# Antibody Fv variants against ribosomal protein uS11

The target was small ribosomal subunit protein uS11 from a Patescibacteria bacterium.

Target sequence: MSPISKSKPSTTKITRTIPRGRIYITATFNNTIVSITDEKGNVVCWSSTGGSGFSGSRKSSPYAATVTVENAINKAKAYGMHEMELFLKGPGPGRDAALRVLRAQKIHVPMIADLTPVPHNGTKPRKQKHNR

Starting Fv, numbered sequentially along each chain: VH: DVQLQESGPSLVKPSQTLSLTCSVTGDDIENDAWSWIRKFPGNRLEYMGFVFNEEIPNYNPSLKSRISITRDTSKNQYYLDLNSVTTEDTATYYCANGYLEYWGQGTLVTVSA VL: DIVLTQSPATLSVTPGNSVSLSCRASQSVSNFLHWYQQKSHESPRLLIKYVSQRFSGIPSRFSGSGSGTDFTLSINSVETEDFGMYFCQQDVMLPPTFGGGTKLEIK

Predicted starting complex, target first:
Amino acid sequence: MSPISKSKPSTTKITRTIPRGRIYITATFNNTIVSITDEKGNVVCWSSTGGSGFSGSRKSSPYAATVTVENAINKAKAYGMHEMELFLKGPGPGRDAALRVLRAQKIHVPMIADLTPVPHNGTKPRKQKHNR
Amino acid sequence: DVQLQESGPSLVKPSQTLSLTCSVTGDDIENDAWSWIRKFPGNRLEYMGFVFNEEIPNYNPSLKSRISITRDTSKNQYYLDLNSVTTEDTATYYCANGYLEYWGQGTLVTVSA
Amino acid sequence: DIVLTQSPATLSVTPGNSVSLSCRASQSVSNFLHWYQQKSHESPRLLIKYVSQRFSGIPSRFSGSGSGTDFTLSINSVETEDFGMYFCQQDVMLPPTFGGGTKLEIK
Repeated sequence: MSPISKSKPSTTKITRTIPRGRIYITATFNNTIVSITDEKGNVVCWSSTGGSGFSGSRKSSPYAATVTVENAINKAKAYGMHEMELFLKGPGPGRDAALRVLRAQKIHVPMIADLTPVPHNGTKPRKQKHNR
Repeated sequence: DVQLQESGPSLVKPSQTLSLTCSVTGDDIENDAWSWIRKFPGNRLEYMGFVFNEEIPNYNPSLKSRISITRDTSKNQYYLDLNSVTTEDTATYYCANGYLEYWGQGTLVTVSA
Repeated sequence: DIVLTQSPATLSVTPGNSVSLSCRASQSVSNFLHWYQQKSHESPRLLIKYVSQRFSGIPSRFSGSGSGTDFTLSINSVETEDFGMYFCQQDVMLPPTFGGGTKLEIK
């Protein structure tokens, strides 16, 4: 959507409201990328450690992962989103950060799915059940 | 030190598809979202869309029926296709990362008969 | 879409003086408001992230303030290289949107 250069609208302009959505977290050891979508899977906001003000080796810290998740969730609140299905991928610190931040922000999480690929050679990434 | 470079035609005829390439160096395109932005005559900036992770694009609704943004991780490139162009699509086109921190130099595309 | 309205459209200033540029949002953007500079024939340059955080390499004479819907970019002691266009941008909601810009020019 192009920016509108017109004067302030005088209307009860309907803000796009998305009360339920999905949060996708790709948590590698080097980066955390968070994508939040509507129920149909269309991305409505996102965050990464780069965009959260971190660079270089600091992108891998648990603190950077926490800030990244917080930024994405704070953007989702502008849509009125209070419920998110959680999709996790990867073993990095963003995984635990996501669970902690969602609980602290009191976002209702009706479902948690782990999308981490299972290596063919029988080695499994650690899985963590999210609740509470 | 992320660097982005746009390439493609500078002149496109109405009703055709505008196709641009952004070549990225200094980062793996798998690590970020990658955006296209255009600047119209008169200094109006418009965010066109981005591609992220597993080819889940998000497009400005004003362009949704005409726009496609794709990537090729093996070439470290991503692409803009804008269908059915008109003279109103004449603009300078920029590629940038998802947080608009690193921008290409821009390429002027003129749409005229 | 969130509309960002910048004022004034043009601001004339003598180098050495200080200026403030306004950006108003049609609804709250929280702290997801960023500022860019664009000089003639150049790409936009990120100045300020998240209202008040200067991007790497940006001189300390640039500062930002505000919250919610009202934001200000301040330039203390304007230098000749500062003339050009300034845009605010929100990315709290997709699509990201830009303000119409303020042209900073020599008085």

All structures and binding outcomes here were computed, and none was measured.

## 1. Light-chain F32->D / L94->M

In CDR-L1, F32 lay against target helix residues N71, N74 and K75. In CDR-L3, L94 packed on target V43, V44 and C45 and made backbone hydrogen bonds to V44 and Y79. Predicted binding was weaker with the two mutations, so the starting design stayed.

D32 reached only K75, and M94 lost C45 and Y79. The pose shifted, bringing new heavy-chain contacts with target T26, N42 and K89. A short aspartate probably could not cover the helix as the ring had, though either mutation could have been responsible.

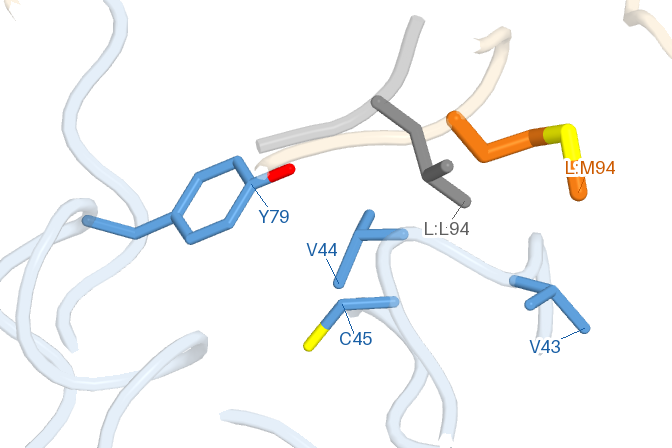
Light-chain L94->M near target V43, V44, C45 and Y79, with the old side chain gray, the new one orange and target residues blue. Each close-up shows one of several predicted models, with close polar atoms joined by dashes; the text counts only contacts that most of the models share.

## 2. Heavy-chain N31->D / light-chain F32->L

Heavy-chain N31, in CDR-H1, hydrogen-bonded through its backbone to the target's own N31. Light-chain F32 spanned target N71, N74 and K75. This variant came out behind the starting design in the prediction and was dropped.

D31 kept the backbone bond, while L32 touched only K75. In the shifted pose, CDR-L3 also lost packing on target A78 and C45. The contacts pointed to L32 as the likelier cause: leucine is hydrophobic but lacks a ring's broad, flat face.

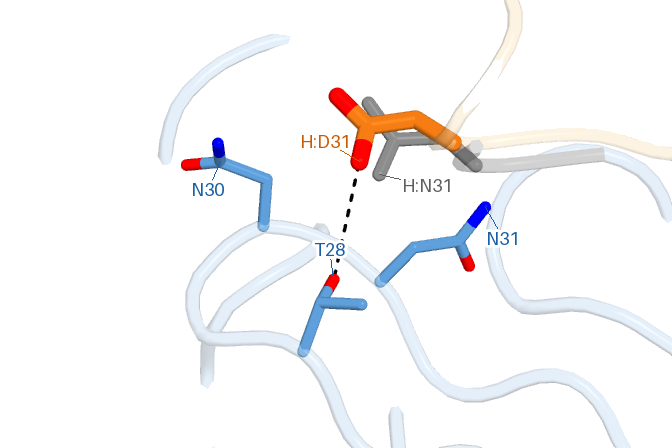
Heavy-chain N31->D near target T28, N30 and N31, with the old binder laid onto the new pose.

## 3. Heavy-chain Y99->E / light-chain S30->K

Y99, in CDR-H3, packed on target W46, S47 and G51 and hydrogen-bonded to W46 and S47. S30, in CDR-L1, had no steady contact. The pair was computed to be favorable and became the best design so far.

E99 hydrogen-bonded to the backbone of target S48 and lay against G50. K30 bonded to the side chain and backbone of target N74 and packed on A78. As the pose moved, heavy-chain N31 met target N30, light-chain Y50 bonded to target N71, and light-chain L94 lost its bond to Y79. Lysine's length plausibly brought an idle position within reach of the helix, and a carboxylate suits exposed backbone NH groups, but neither mutation was tested alone.

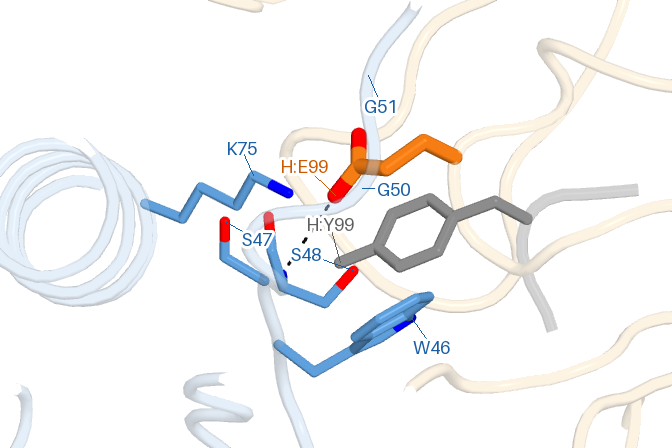
Heavy-chain Y99->E near target W46, S47, S48, G50, G51 and K75.

## 4. Heavy-chain G98->Y

G98, in CDR-H3, only grazed target W46. With tyrosine there, the Fv was less likely to bind, by the model, and the glycine stayed.

Y98 packed along target W46, S47 and S48 and bonded to the backbone of the first two. The pose shifted, restoring the bond from light-chain L94 to target Y79 but breaking that from light-chain Y50 to N71. The added contacts did not explain the result. The loop may have needed glycine's small size or backbone freedom.

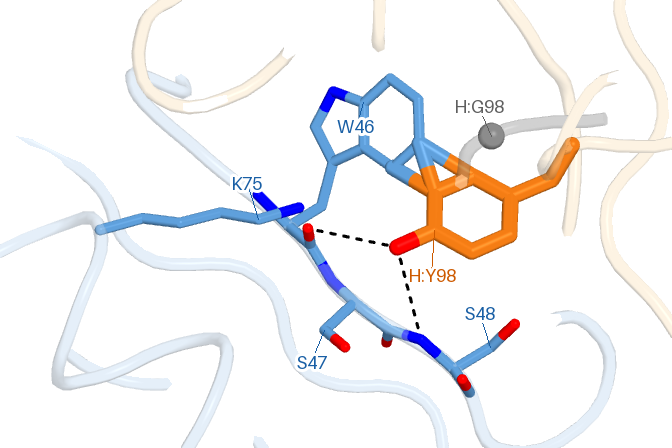
Heavy-chain G98->Y near target W46, S47, S48 and K75.

## 5. Heavy-chain G98->Y / light-chain L94->W

G98 sat at the edge of target W46, while L94 covered target V43, V44 and C45 and paired with the backbone of V44. Predicted binding was far weaker than for the best design so far, and neither mutation was kept.

Y98 packed on target I33 and W46 through S48. W94 held on to V43 and V44 but traded C45 for W46, and light-chain Y50 again lost target N71. The setback exceeded that of G98->Y alone, perhaps because two large rings converging on W46 disturbed the fit.

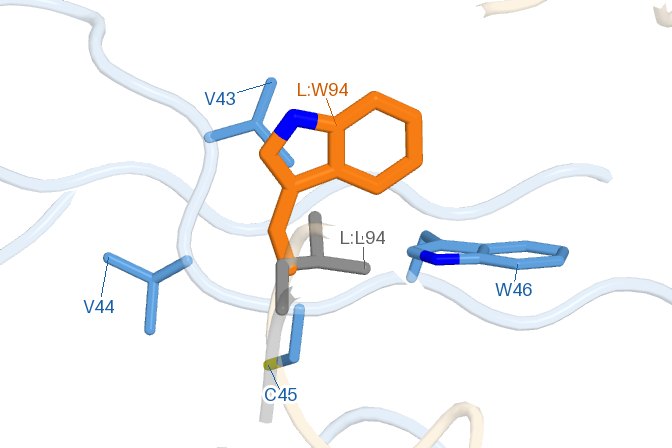
Light-chain L94->W near target V43, V44, C45 and W46.

## 6. Heavy-chain E99->D / light-chain Y50->H

E99 bonded to the backbone of target S48 and rested on G50. Y50, in CDR-L2, hydrogen-bonded to target N71. The variant came out level in the prediction, leaving the best design so far in place.

D99 bonded to the S48 side chain and the G51 backbone, and H50 packed on target S52. Light-chain K30 slipped off target A78. The shorter acid apparently found equivalent partners, and the N71 bond seemed dispensable here, although opposing effects could have cancelled.

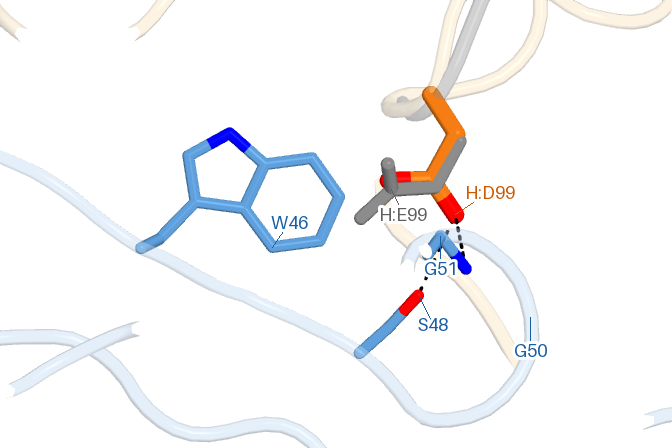
Heavy-chain E99->D near target W46, S48, G50 and G51, with the old binder laid onto the new pose.

## 7. Light-chain F32->W

F32 still lay across target N71, N74 and K75. Enlarging its ring was computed to be unfavorable, so phenylalanine remained.

W32 kept N74 and K75 but lost N71. Its neighbors also moved: light-chain K30 lost its contacts with the N74 side chain and A78, and light-chain Y50 lost N71. Aromatic character was evidently not enough, and the indole was probably too bulky for this spot.

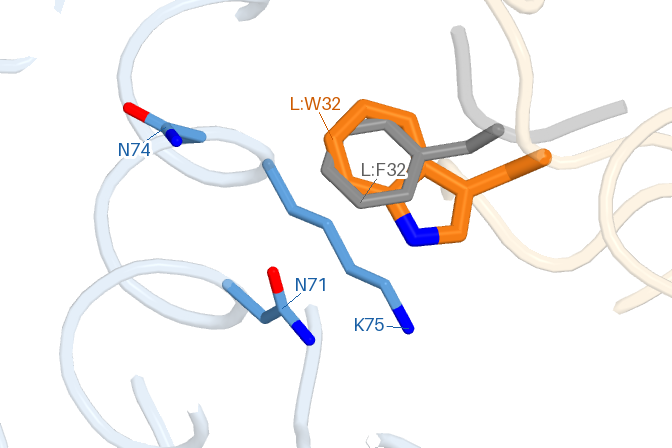
Light-chain F32->W near target N71, N74 and K75.

## 8. Light-chain L94->W

L94 packed on target V43, V44 and C45, with a backbone bond to V44. Tryptophan alone left predicted binding about the same and was not carried forward.

W94 kept the V44 bond, exchanged C45 for W46 and added a backbone bond to Y79. Light-chain K49 gained a bond to the backbone of target G50, while light-chain K30 left A78. The site seemed to accept a larger hydrophobic group, suggesting that the large loss in variant 5 depended on heavy-chain Y98 being present.

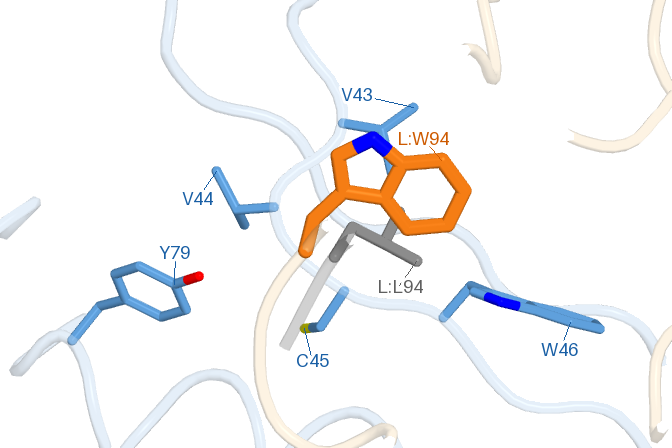
Light-chain L94->W near target V43, V44, C45, W46 and Y79, with the old binder laid onto the new pose.

## 9. Light-chain F32->E / M93->N

F32 covered target N71, N74 and K75, and M93, in CDR-L3, packed on target A78 and Y79 further along the helix. This variant came out far behind in the prediction and was discarded.

E32 formed a salt bridge with K75 but lost both asparagines, and N93 hardly reached Y79. In the shifted pose, heavy-chain N31, A33 and E99 lost contacts with target N31, W46 and S48, respectively. Heavy-chain R71 also came close to the like-charged target K89. A salt bridge apparently could not make up for removing two hydrophobic groups from the helix.

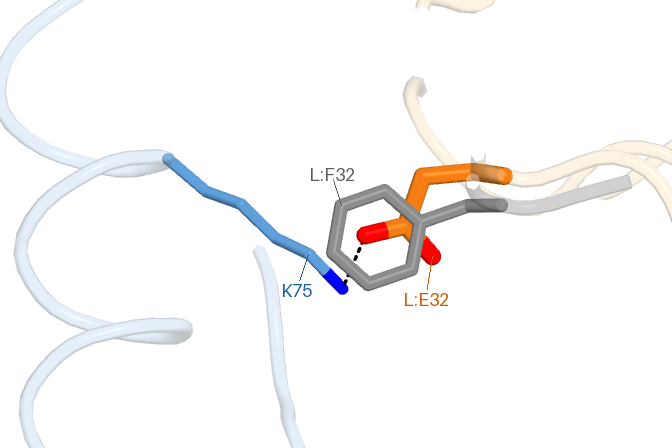
Light-chain F32->E near target K75, with the old binder laid onto the new pose.

## 10. Heavy-chain F52->V / light-chain Y50->R

F52, in CDR-H2, packed on target strand residue I33, and Y50 bonded to target N71. The model made this variant less likely to bind, so both aromatics were retained.

V52 only brushed target I33 and S35, and R50 made glancing contact with G51 and N71. Heavy-chain N31 lost its packing on target N30. Valine was probably too short to cover the strand, and arginine found no firm partner, but their effects could not be separated.

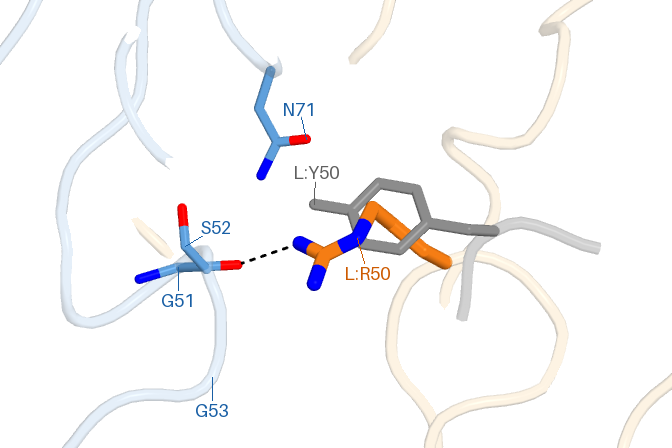
Light-chain Y50->R near target G51, S52, G53 and N71.

## 11. Heavy-chain D28->S / N31->D

In CDR-H1, D28 had no steady contact, while N31 packed on target N30 and bonded through its backbone to target N31. Predicted binding was stronger, and this became the best design so far.

S28 made no steady contact either. D31 kept the backbone bond, hydrogen-bonded to target N30 and packed on T28. Its carboxylate likely suited the hydrogen-bond donors of this polar loop, and removing D28 may have avoided crowding negative charges. N31->D had also appeared in variant 2, where light-chain F32->L may have masked a benefit, but it was never tested alone.

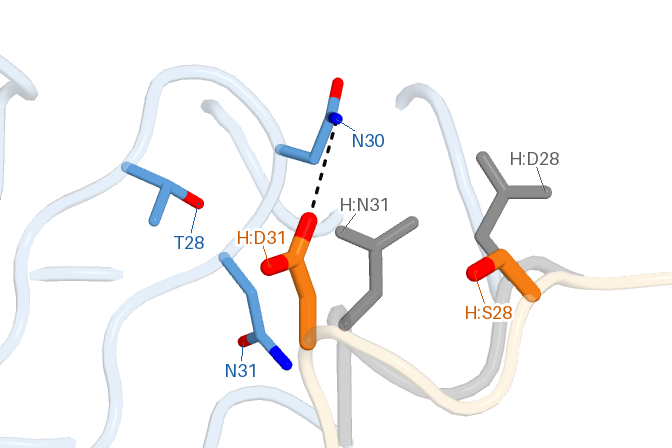
Heavy-chain D28->S / N31->D near target T28, N30 and N31.

## 12. Heavy-chain E101->K / light-chain K30->I

E101, in CDR-H3, lay on target G50 and bonded to the backbone of G51. K30 bonded to the backbone of target N74 and packed on A78. The combination was computed to be unfavorable and was set aside.

K101 just reached target S55, and I30 scarcely touched N74 and A78. Heavy-chain E99 also lost its bond to the S48 backbone. Either mutation could explain this: lysine cannot accept hydrogen bonds as glutamate does, and isoleucine lacks lysine's reach and polar tip.

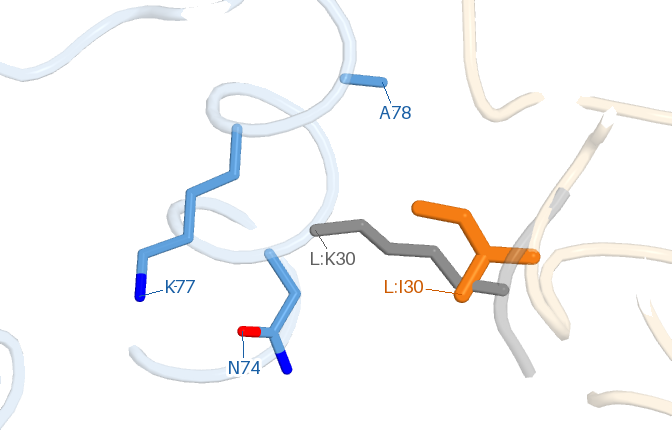
Light-chain K30->I near target N74, K77 and A78.

## 13. Heavy-chain D32->N

D32, in CDR-H1, formed a salt bridge with target K59. Removing its charge made no clear difference to predicted binding, and aspartate was kept.

N32 hydrogen-bonded to target N31 instead. Heavy-chain E99 and light-chain Y50 gained contacts with target G51, while heavy-chain E101 lost G50 and G51 and E99 lost its S48 backbone bond. These exchanges seemed to balance, so the salt bridge did not look essential.

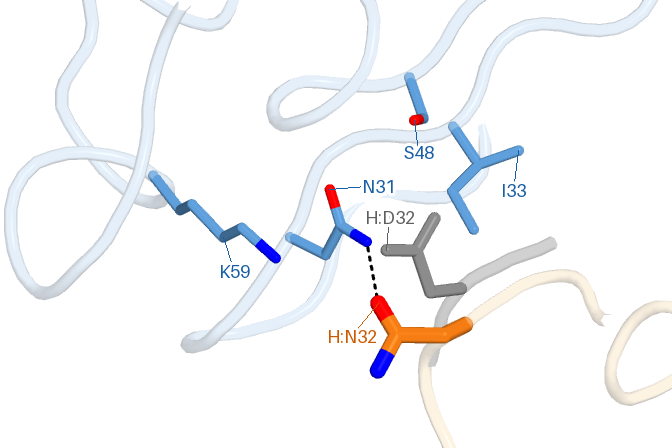
Heavy-chain D32->N near target N31, I33, S48 and K59.

## 14. Heavy-chain P57->K

P57, in CDR-H2, had no steady contact with the target. The lysine variant came out ahead in the prediction and became the best design so far.

K57 itself only skimmed target V43, and the pose held. Elsewhere, heavy-chain F52 gained packing on target T28, light-chain D1 met target K13, and light-chain Q27 bonded to target T15. The benefit was probably indirect, perhaps because removing proline let the loop settle.

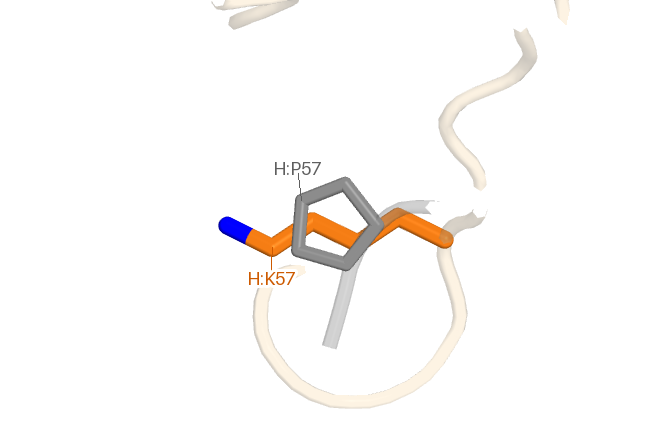
Heavy-chain P57->K, with no target residue close enough to be drawn.

## 15. Heavy-chain D32->N / light-chain P96->A

D32 now had only marginal contact with target N31 and S48, and P96, in CDR-L3, had no steady contact. The pair was computed to be roughly neutral and was not adopted.

N32 again bonded to target N31, while A96 found no partner. Heavy-chain D31 lost its bond to target N30, heavy-chain E55 its salt bridge with K89, and light-chain D1 its packing on K13. The contacts did not explain why these losses were tolerated.

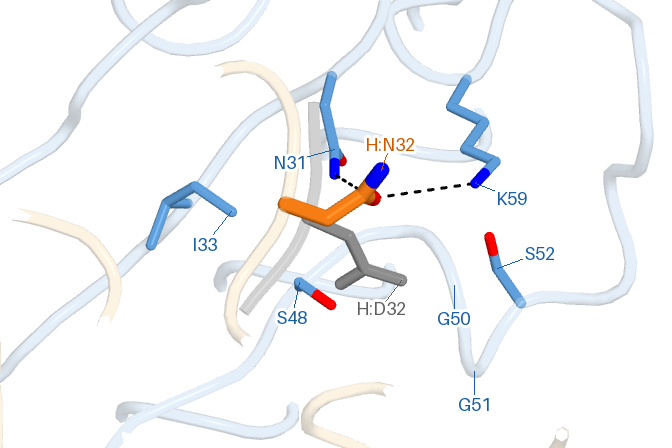
Heavy-chain D32->N near target N31, I33, S48, G50, G51, S52 and K59.

## The resulting design

Variant 14 was the best overall, carrying heavy-chain D28->S / N31->D / P57->K / Y99->E and light-chain S30->K. Its predicted binding was far stronger than that of the starting design, and its interface was modelled with confidence.

Final sequence: VH: DVQLQESGPSLVKPSQTLSLTCSVTGDSIEDDAWSWIRKFPGNRLEYMGFVFNEEIKNYNPSLKSRISITRDTSKNQYYLDLNSVTTEDTATYYCANGELEYWGQGTLVTVSA VL: DIVLTQSPATLSVTPGNSVSLSCRASQSVKNFLHWYQQKSHESPRLLIKYVSQRFSGIPSRFSGSGSGTDFTLSINSVETEDFGMYFCQQDVMLPPTFGGGTKLEIK

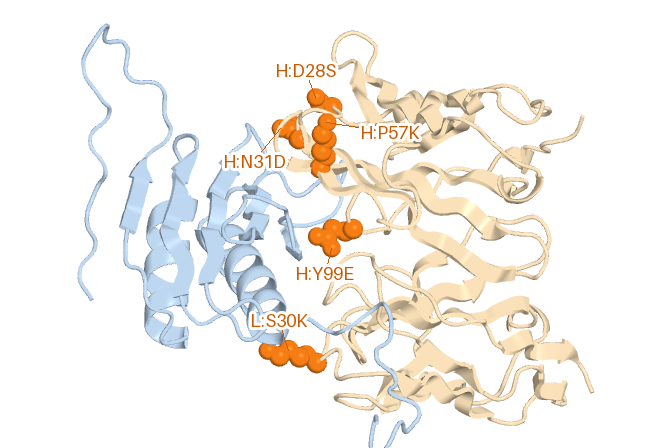
The whole final complex, with the target pale blue, the binder pale orange and side chains that differ from the start as orange spheres.

## What the predictions favored

On the target helix from N71 to Y79, the predictions favored phenylalanine at light-chain 32, since every variant replacing it fell behind. Around it, the best design placed a long hydrogen-bond donor, light-chain K30, at N74, an acid, light-chain D91, at K75, and hydrophobic light-chain V92 and M93 on K75, A78 and Y79.

The target's strands were covered by hydrophobic groups: heavy-chain F52 on T26, T28 and I33, heavy-chain A33 and F50 on W46, and light-chain L94 on V43 to C45, where tryptophan was also tolerated. Its polar loops paired with acids: heavy-chain D31 at T28 to N31, and heavy-chain E99 and E101 at S48 to G51. Salt bridges from heavy-chain E55 to target K89 and light-chain D1 to target K13 completed the edges. Lysine was preferred to proline at heavy-chain 57 despite little direct contact.

The predictions argued against tyrosine at heavy-chain 98, especially alongside light-chain W94, and against trading hydrophobic cover of the helix for polar or charged groups. They also disfavored the paired mutations that shrank heavy-chain F52 or removed heavy-chain E101 and light-chain K30. Extra contacts at a mutated residue did not by themselves mean stronger predicted binding.